The target is a ComF family protein from Leuconostoc: MNNRPSLHHRALYQYNDAMRLFMQQYKFNCDYKLRKIFNRELINLVHTSDMDLVVAVPVSQHTMMTRGFNQVASLLEGIELTEALQVKVTKKIQQSHSNSRARMKREQPFSIIDEKIIEGQSILLVDDVYTTGSTLHHAADLLLAHGADSVKSISLAR

The starting design is a 66-residue minibinder: NSPKLEKNEKGNALIVVVKDGKVWELEYDLDTGELISASEDMPEELVEDFSEFVRRNVDVIKEVLQ

In silico complex, binder last:
């Protein structure tokens, strides 16, 4: 039986202590110098990927309200981004009494905005950090299920 | 706010790191990206991690510090 292909992912850096500190400074203080440095490297990686569409992993409405921006999208200034994914809205009253972390990891957190935009396209997903890869795998699975030709991903650190 | 990336009066890159109640400084040559000095009590692994970042990005760092 066929094994499902793993997601092809590239990261610019190891997620070492210096990178953790730099990314914290970028996210918390909106440091423009760090933004420019990370942006330059990401633009180069995006261009060498040769993919049709570039999709930043979306943030939830809650994160947008509290942080005020998508930190991944801000790192991609100067690149045309495609809004293909959104975070599902979860209503409090419809959640079960016992949400386990294992159950939440298995559930798809995203929905597709418009299938016609992604059909037949190669898609580059971008995130800031790759840890377990769960978020990126969920996004890639959804895009492929809805007609994307291929999906790869990149991040600043892993 | 740290780590803070600056240019010092010698024209070198200075990274100021505030962590665990300590203030550390690293100084780099902006033409080569090589480490000039680091605070003596800074862990060697952390110095190497910062140095890799600088070597990799020296041209952009020079640009943003103009």
């Amino acid at each position: 039986m066929n094994n499902r292909p793993s997601l092809h992912h590239r990261a610019l850096y190891q997620y070492n202590d210096a990178m953790r500190l730099f990314m914290q400074q970028y996210k918390f203080n909106c440091d423009y110098k760090l933004r420019k440095i990370f942006n330059r490297e990401l633009i180069n990686l995006v261009h060498t990927s040769d993919m049709d569409l570039v999709v930043a992993v979306p943030v939830s409405q809650h994160t947008m309200m509290t942080r005020g921006f998508n930190q991944v999208a801000s790192l991609l200034e100067g690149i045309e981004l495609t809004e293909a994914l959104q975070v599902k809205v979860t209503k409090k009253i419809q959640q079960s009494h016992s949400n386990s972390r294992a159950r939440m990891k298995r559930e798809q957190p995203f929905s597709i905005i418009d299938e016609k935009i992604i059909e037949g396209q190669s898609i580059l997903l971008v995130d800031d950090v790759y840890t377990t890869g769960s978020t990126l795998h969920h996004a890639a699975d959804l895009l492929l299920a809805h007609g994307a030709d291929s999906v790869k991903s990149i991040s600043l650190a892993r | 706010n740290s780590p803070k990336l600056e240019k010092n009066e010698k024209g070198n890159a200075l990274i100021v790191v505030v962590k665990d109640g300590k203030v550390w400084e690293l100084e780099y040559d902006l033409d080569t990206g090589e480490l000039i000095s680091a605070s003596e009590d800074m862990p060697e692994e952390l110095v190497e991690d910062f140095s890799e970042f600088v070597r990799r990005n020296v041209d952009v760092i020079k640009e943003v510090l103009q």

The site is mostly helical. Target residues Y13, A18, M19, L21, F22, I37 and F38 form a hydrophobic patch, bordered by N16 and D17 and by the charged K33, K36, R40 and E41. The binder lays a helix across it, while backbone atoms of its S2 and L5 hydrogen-bond to target Q25 and K33. All structures and binding effects here are computed, not measured, and may be mistaken. Each variant is compared with the reference, the best design so far.

## Variant 1

Q: Binder L5 bonds through its backbone to target K33, and F53 rests against target Y13, M19, F22, I37 and F38. What does L5A+F53S do?

A: It underperforms badly in silico, and no reliable binding arrangement emerges. Small, polar serine probably leaves the hydrophobic patch uncovered, though L5A may contribute.

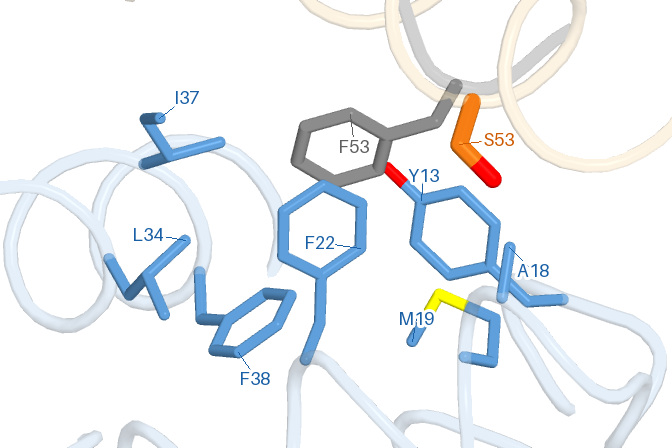
F53S laid onto the reference pose near target Y13, M19, F22, I37 and F38, with the old side chain gray, the new one orange and target residues blue. Dashes in these pictures mark polar contacts in a single prediction; only those that persist from model to model count as bonds in the text.

## Variant 2

Q: Binder N1 only grazes target Q25 and N29. How does N1L+F53L fare, with leucine replacing the ring on the hydrophobic patch?

A: It is far inferior by the score, and its placement is uncertain. Hydrophobicity alone may not replace a broad aromatic ring, although the effect of N1L cannot be separated.

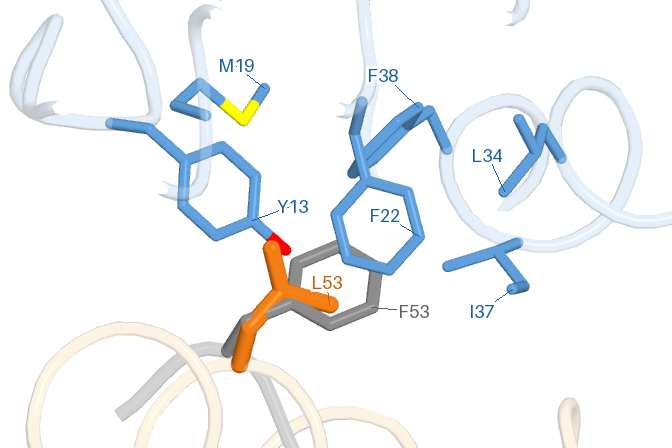
F53L among target Y13, M19, F22, I37 and F38.

## Variant 3

Q: Binder R56 hydrogen-bonds to the target's L12 backbone, leans on Y13 and forms a salt bridge with E41. What follows when it changes along with the peripheral N1, in N1L+R56F?

A: A large predicted loss follows, with no dependable complex. Phenylalanine can supply neither the hydrogen bond nor the charge, a plausible cause, but N1L is again present.

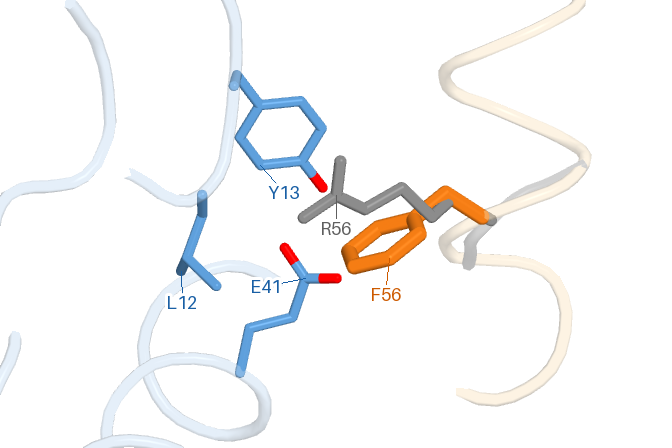
R56F laid onto the reference pose beside target L12, Y13 and E41.

## Variant 4

Q: On the binder helix, I61 brushes target I37 and E63 forms a salt bridge with target R40. What comes of I61L+E63Q?

A: The variant underperforms in silico. L61 sits more fully against I37, and Q63 hydrogen-bonds to R40. Trading a charge pair for a neutral hydrogen bond may cost more than the added packing returns.

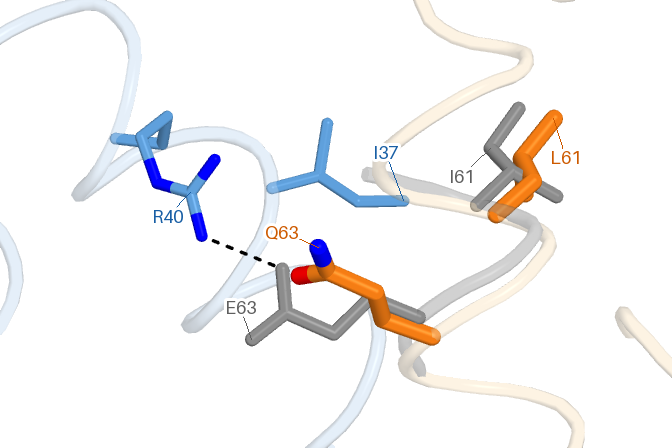
I61L+E63Q with target I37 and R40.

## Variant 5

Q: Binder F53 covers the hydrophobic patch, and V60 lies against target I37 and R40. Does F53M+V60D help or hurt?

A: The predicted loss is large, and the binder finds no settled position. Aspartate could in principle pair with R40, but it also brings charge beside nonpolar I37, and methionine lacks the ring's flat face. Either could be responsible.

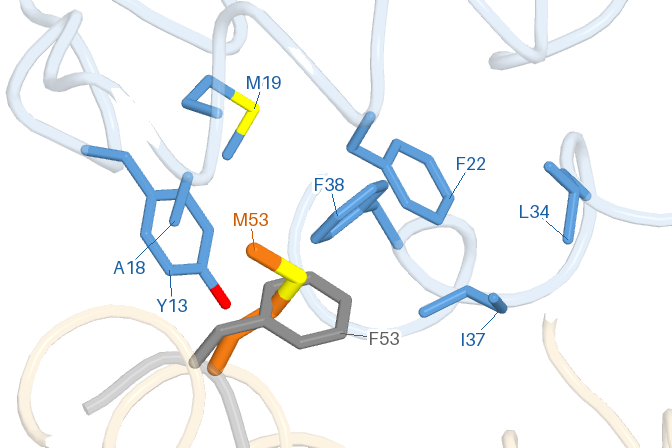
F53M facing target Y13, M19, F22, I37 and F38.

## Variant 6

Q: Binder F50 contacts target A18, L21 and F22, while V64, near the helix end, meets target K33 and K36. What about F50D+V64L?

A: By the score it is far inferior, with no trustworthy placement. Burying a carboxylate against nonpolar side chains is costly, so F50D is the likelier cause, though it is not tested alone.

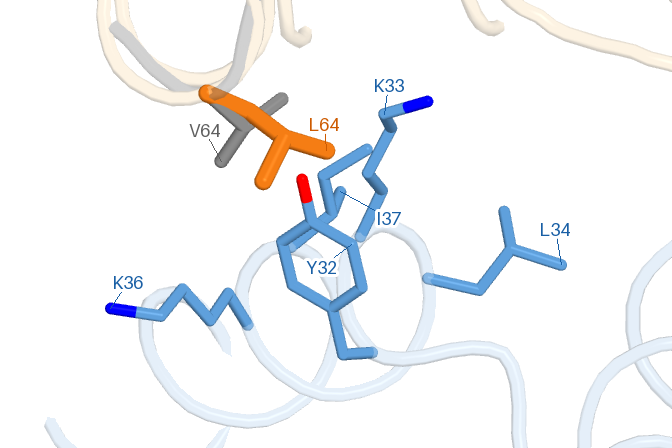
V64L laid onto the reference pose near target Y32, K33, K36 and I37.

## Variant 7

Q: Binder K19, on the second strand, skims target L21, much as N1 skims target Q25 and N29. What happens when N1L+K19I makes both hydrophobic?

A: The design underperforms heavily in silico, and its binding mode is unresolved. Such faint contacts do not explain so large an effect.

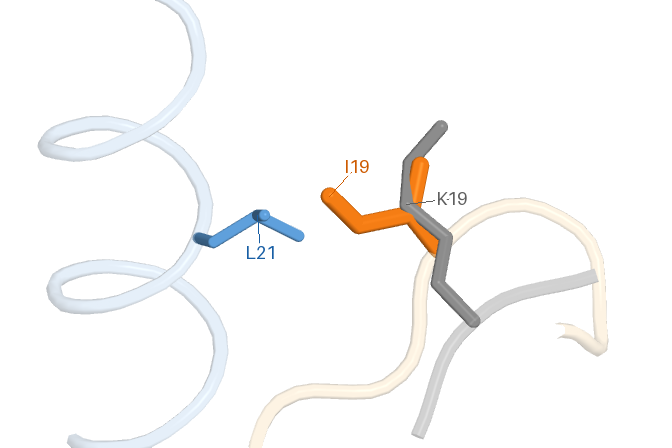
K19I next to target L21.

## Variant 8

Q: Binder V17, also on the second strand, lightly contacts target L21, and R56 engages target L12, Y13 and E41. Where does V17A+R56K land?

A: It brings a large predicted loss and no convincing complex. Lysine keeps the charge but lacks arginine's reach and flat, hydrogen-bonding guanidinium group, which may matter here. V17A could also loosen the binder's fold.

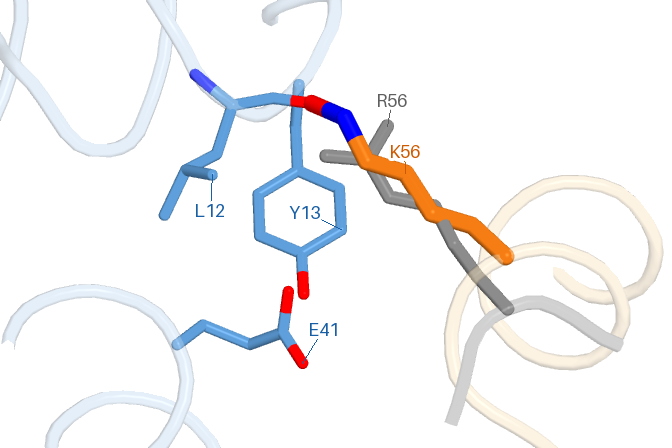
R56K with target L12, Y13 and E41.

## Variant 9

Q: Binder E9 sits in a loop without lasting target contact, and F50 lies against target A18, L21 and F22. What does E9D+F50M do?

A: It outperforms the starting design in silico and becomes the reference, carrying both substitutions forward. D9 makes no lasting contact either, and M50 keeps A18 and F22 but loses L21. Flexible, nonpolar methionine plausibly suits this surface, yet the contacts do not explain the gain, and neither substitution can be credited alone.

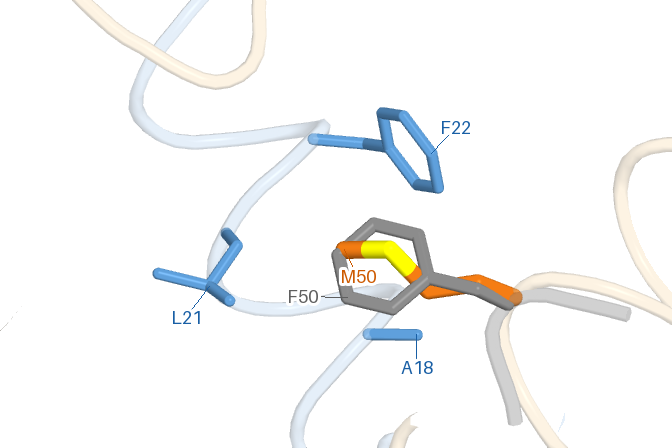
F50M against target A18, L21 and F22.

## Variant 10

Q: Binder P3, in the opening loop, nestles against target L21, F22 and Q25, and M50 touches target A18 and F22. How does P3L+M50F compare?

A: It is far inferior by the score, and the binder docks differently. L3 now contacts target A18 and M19 and makes a backbone hydrogen bond to N16, while F50 moves to target I37. Since phenylalanine fits the original arrangement, losing proline's rigidity is the likelier trigger.

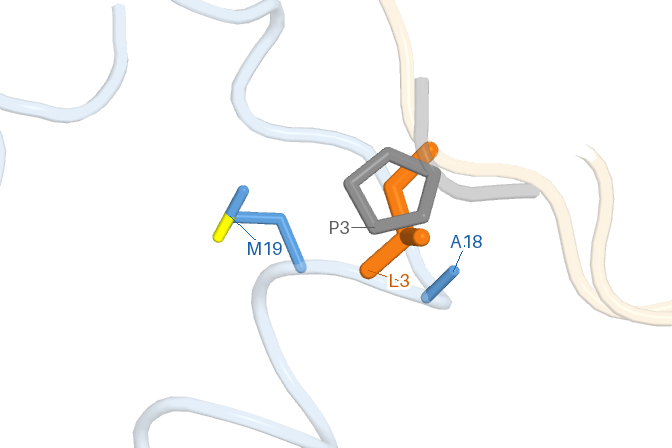
P3L near target A18 and M19, with the old binder laid onto the new pose.

## Variant 11

Q: Binder M50 meets target A18 and F22, and V60 meets target I37 and R40. What is the effect of M50F+V60G?

A: The result is a large predicted loss, with the binder's position left in doubt. Glycine removes the side chain covering I37 and tends to destabilize helices, making V60G the more probable cause.

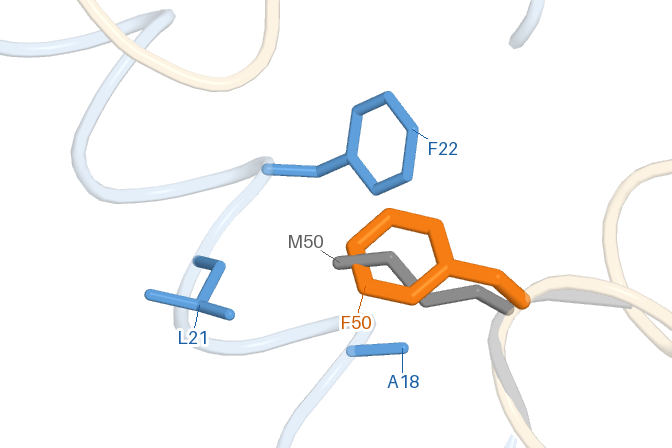
M50F beside target A18, L21 and F22.

## Variant 12

Q: In the reference, binder D49 rests on target N16, and its neighbor M50 on target A18 and F22. Does D49E+M50F help or hurt?

A: It is superior by the score and becomes the reference, retaining E9D. E49 still touches N16 and adds hydrogen bonds to the backbone of target D17 and A18, while F50 regains L21. Glutamate's extra carbon probably lets it reach backbone amides at the start of the target helix, despite the like charge of D17 nearby. Both substitutions may contribute.

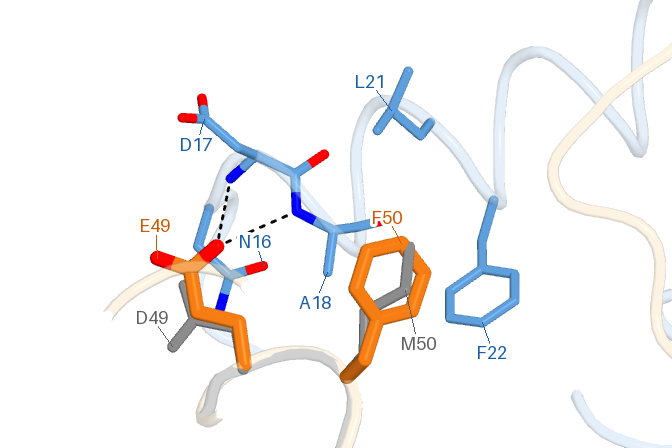
D49E+M50F with target N16, D17, A18, L21 and F22.

## Variant 13

Q: The backbone of binder L5 bonds to target K33, and E49 touches target N16 and bonds to the D17 and A18 backbone. What comes of L5Q+E49M?

A: It underperforms severely in silico, yielding no reliable arrangement. Methionine cannot reproduce the carboxylate's hydrogen bonds, and polar glutamine may unsettle the binder's first strand.

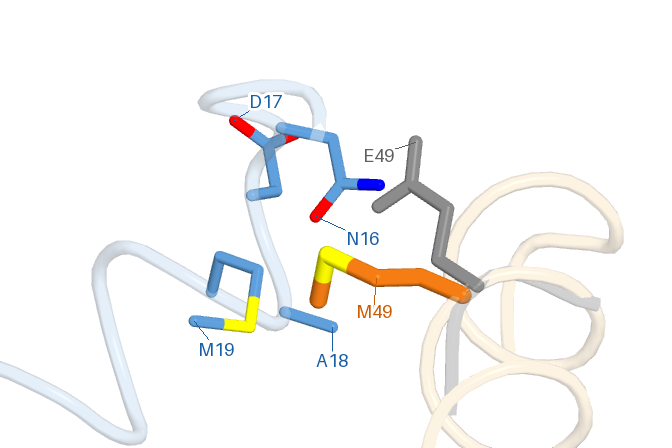
E49M laid onto the reference pose by target N16, D17, A18 and M19.

## Variant 14

Q: Binder I15, on the second strand, just reaches target F22, while N57 hydrogen-bonds to target Y13 and adjoins I37. How does I15W+N57H fare?

A: The predicted loss is large, and no clear docking results. Both new side chains are bulkier, so crowding is plausible, and histidine may miss the bond to Y13.

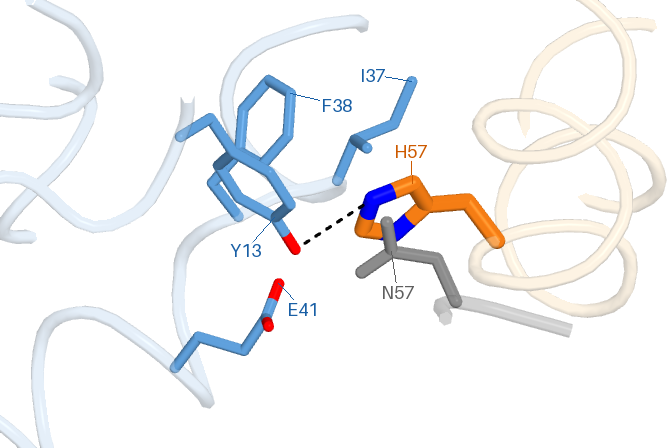
N57H among target Y13, I37, F38 and E41.

## Variant 15

Q: Binder P3 lies against target L21, F22 and Q25, and N57 against target Y13 and I37. What about P3L+N57Y?

A: This variant is far inferior by the score and cannot be placed with confidence. Tyrosine may be too large for asparagine's space, but P3L also appears in an earlier loss and could account for this one.

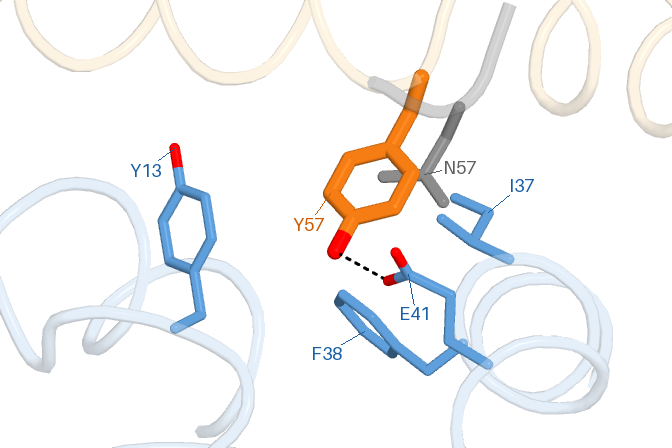
N57Y near target Y13, I37, F38 and E41.

## Variant 16

Q: Binder F50 covers target A18, L21 and F22, and in this reference I61 presses against target I37. Where does F50V+I61Y land?

A: It underperforms by a wide margin in silico, without a well-defined complex. Valine is shorter than phenylalanine or methionine and less suited to a helix, so it may leave a gap, while tyrosine may crowd I37.

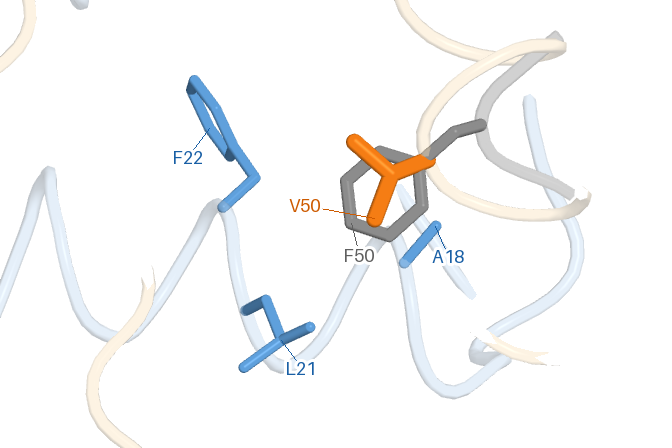
F50V facing target A18, L21 and F22.

## What the target wants

The best design is variant 12, which differs from the start by E9D+D49E and shows a large predicted gain over it, with a confidently modelled interface: NSPKLEKNDKGNALIVVVKDGKVWELEYDLDTGELISASEDMPEELVEEFSEFVRRNVDVIKEVLQ

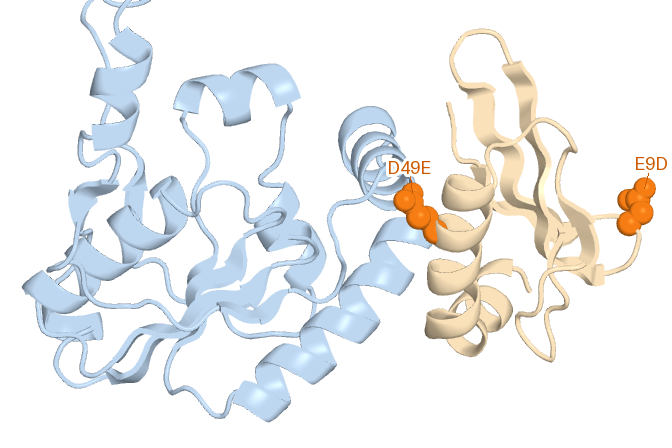
The final complex, with the target pale blue, the binder pale orange and the side chains changed by E9D+D49E as orange spheres.

Because every variant pairs two substitutions, lessons about single positions are inferences. The predictions favor a binder helix that covers the hydrophobic patch with an aromatic F53, a sizeable nonpolar residue at 50 (phenylalanine or methionine), and V60 and I61 against target I37. Outside the helix, they favor keeping P3 against target L21 and F22.

Around that center, they favor polar side chains of matching reach: E49 for the backbone of target D17 and A18, R56 for target L12, Y13 and E41, N57 for target Y13, and E63 for target R40. They argue against small or charged residues over the patch, extra bulk at binder positions 57 and 61, and giving up the salt bridges at the rim.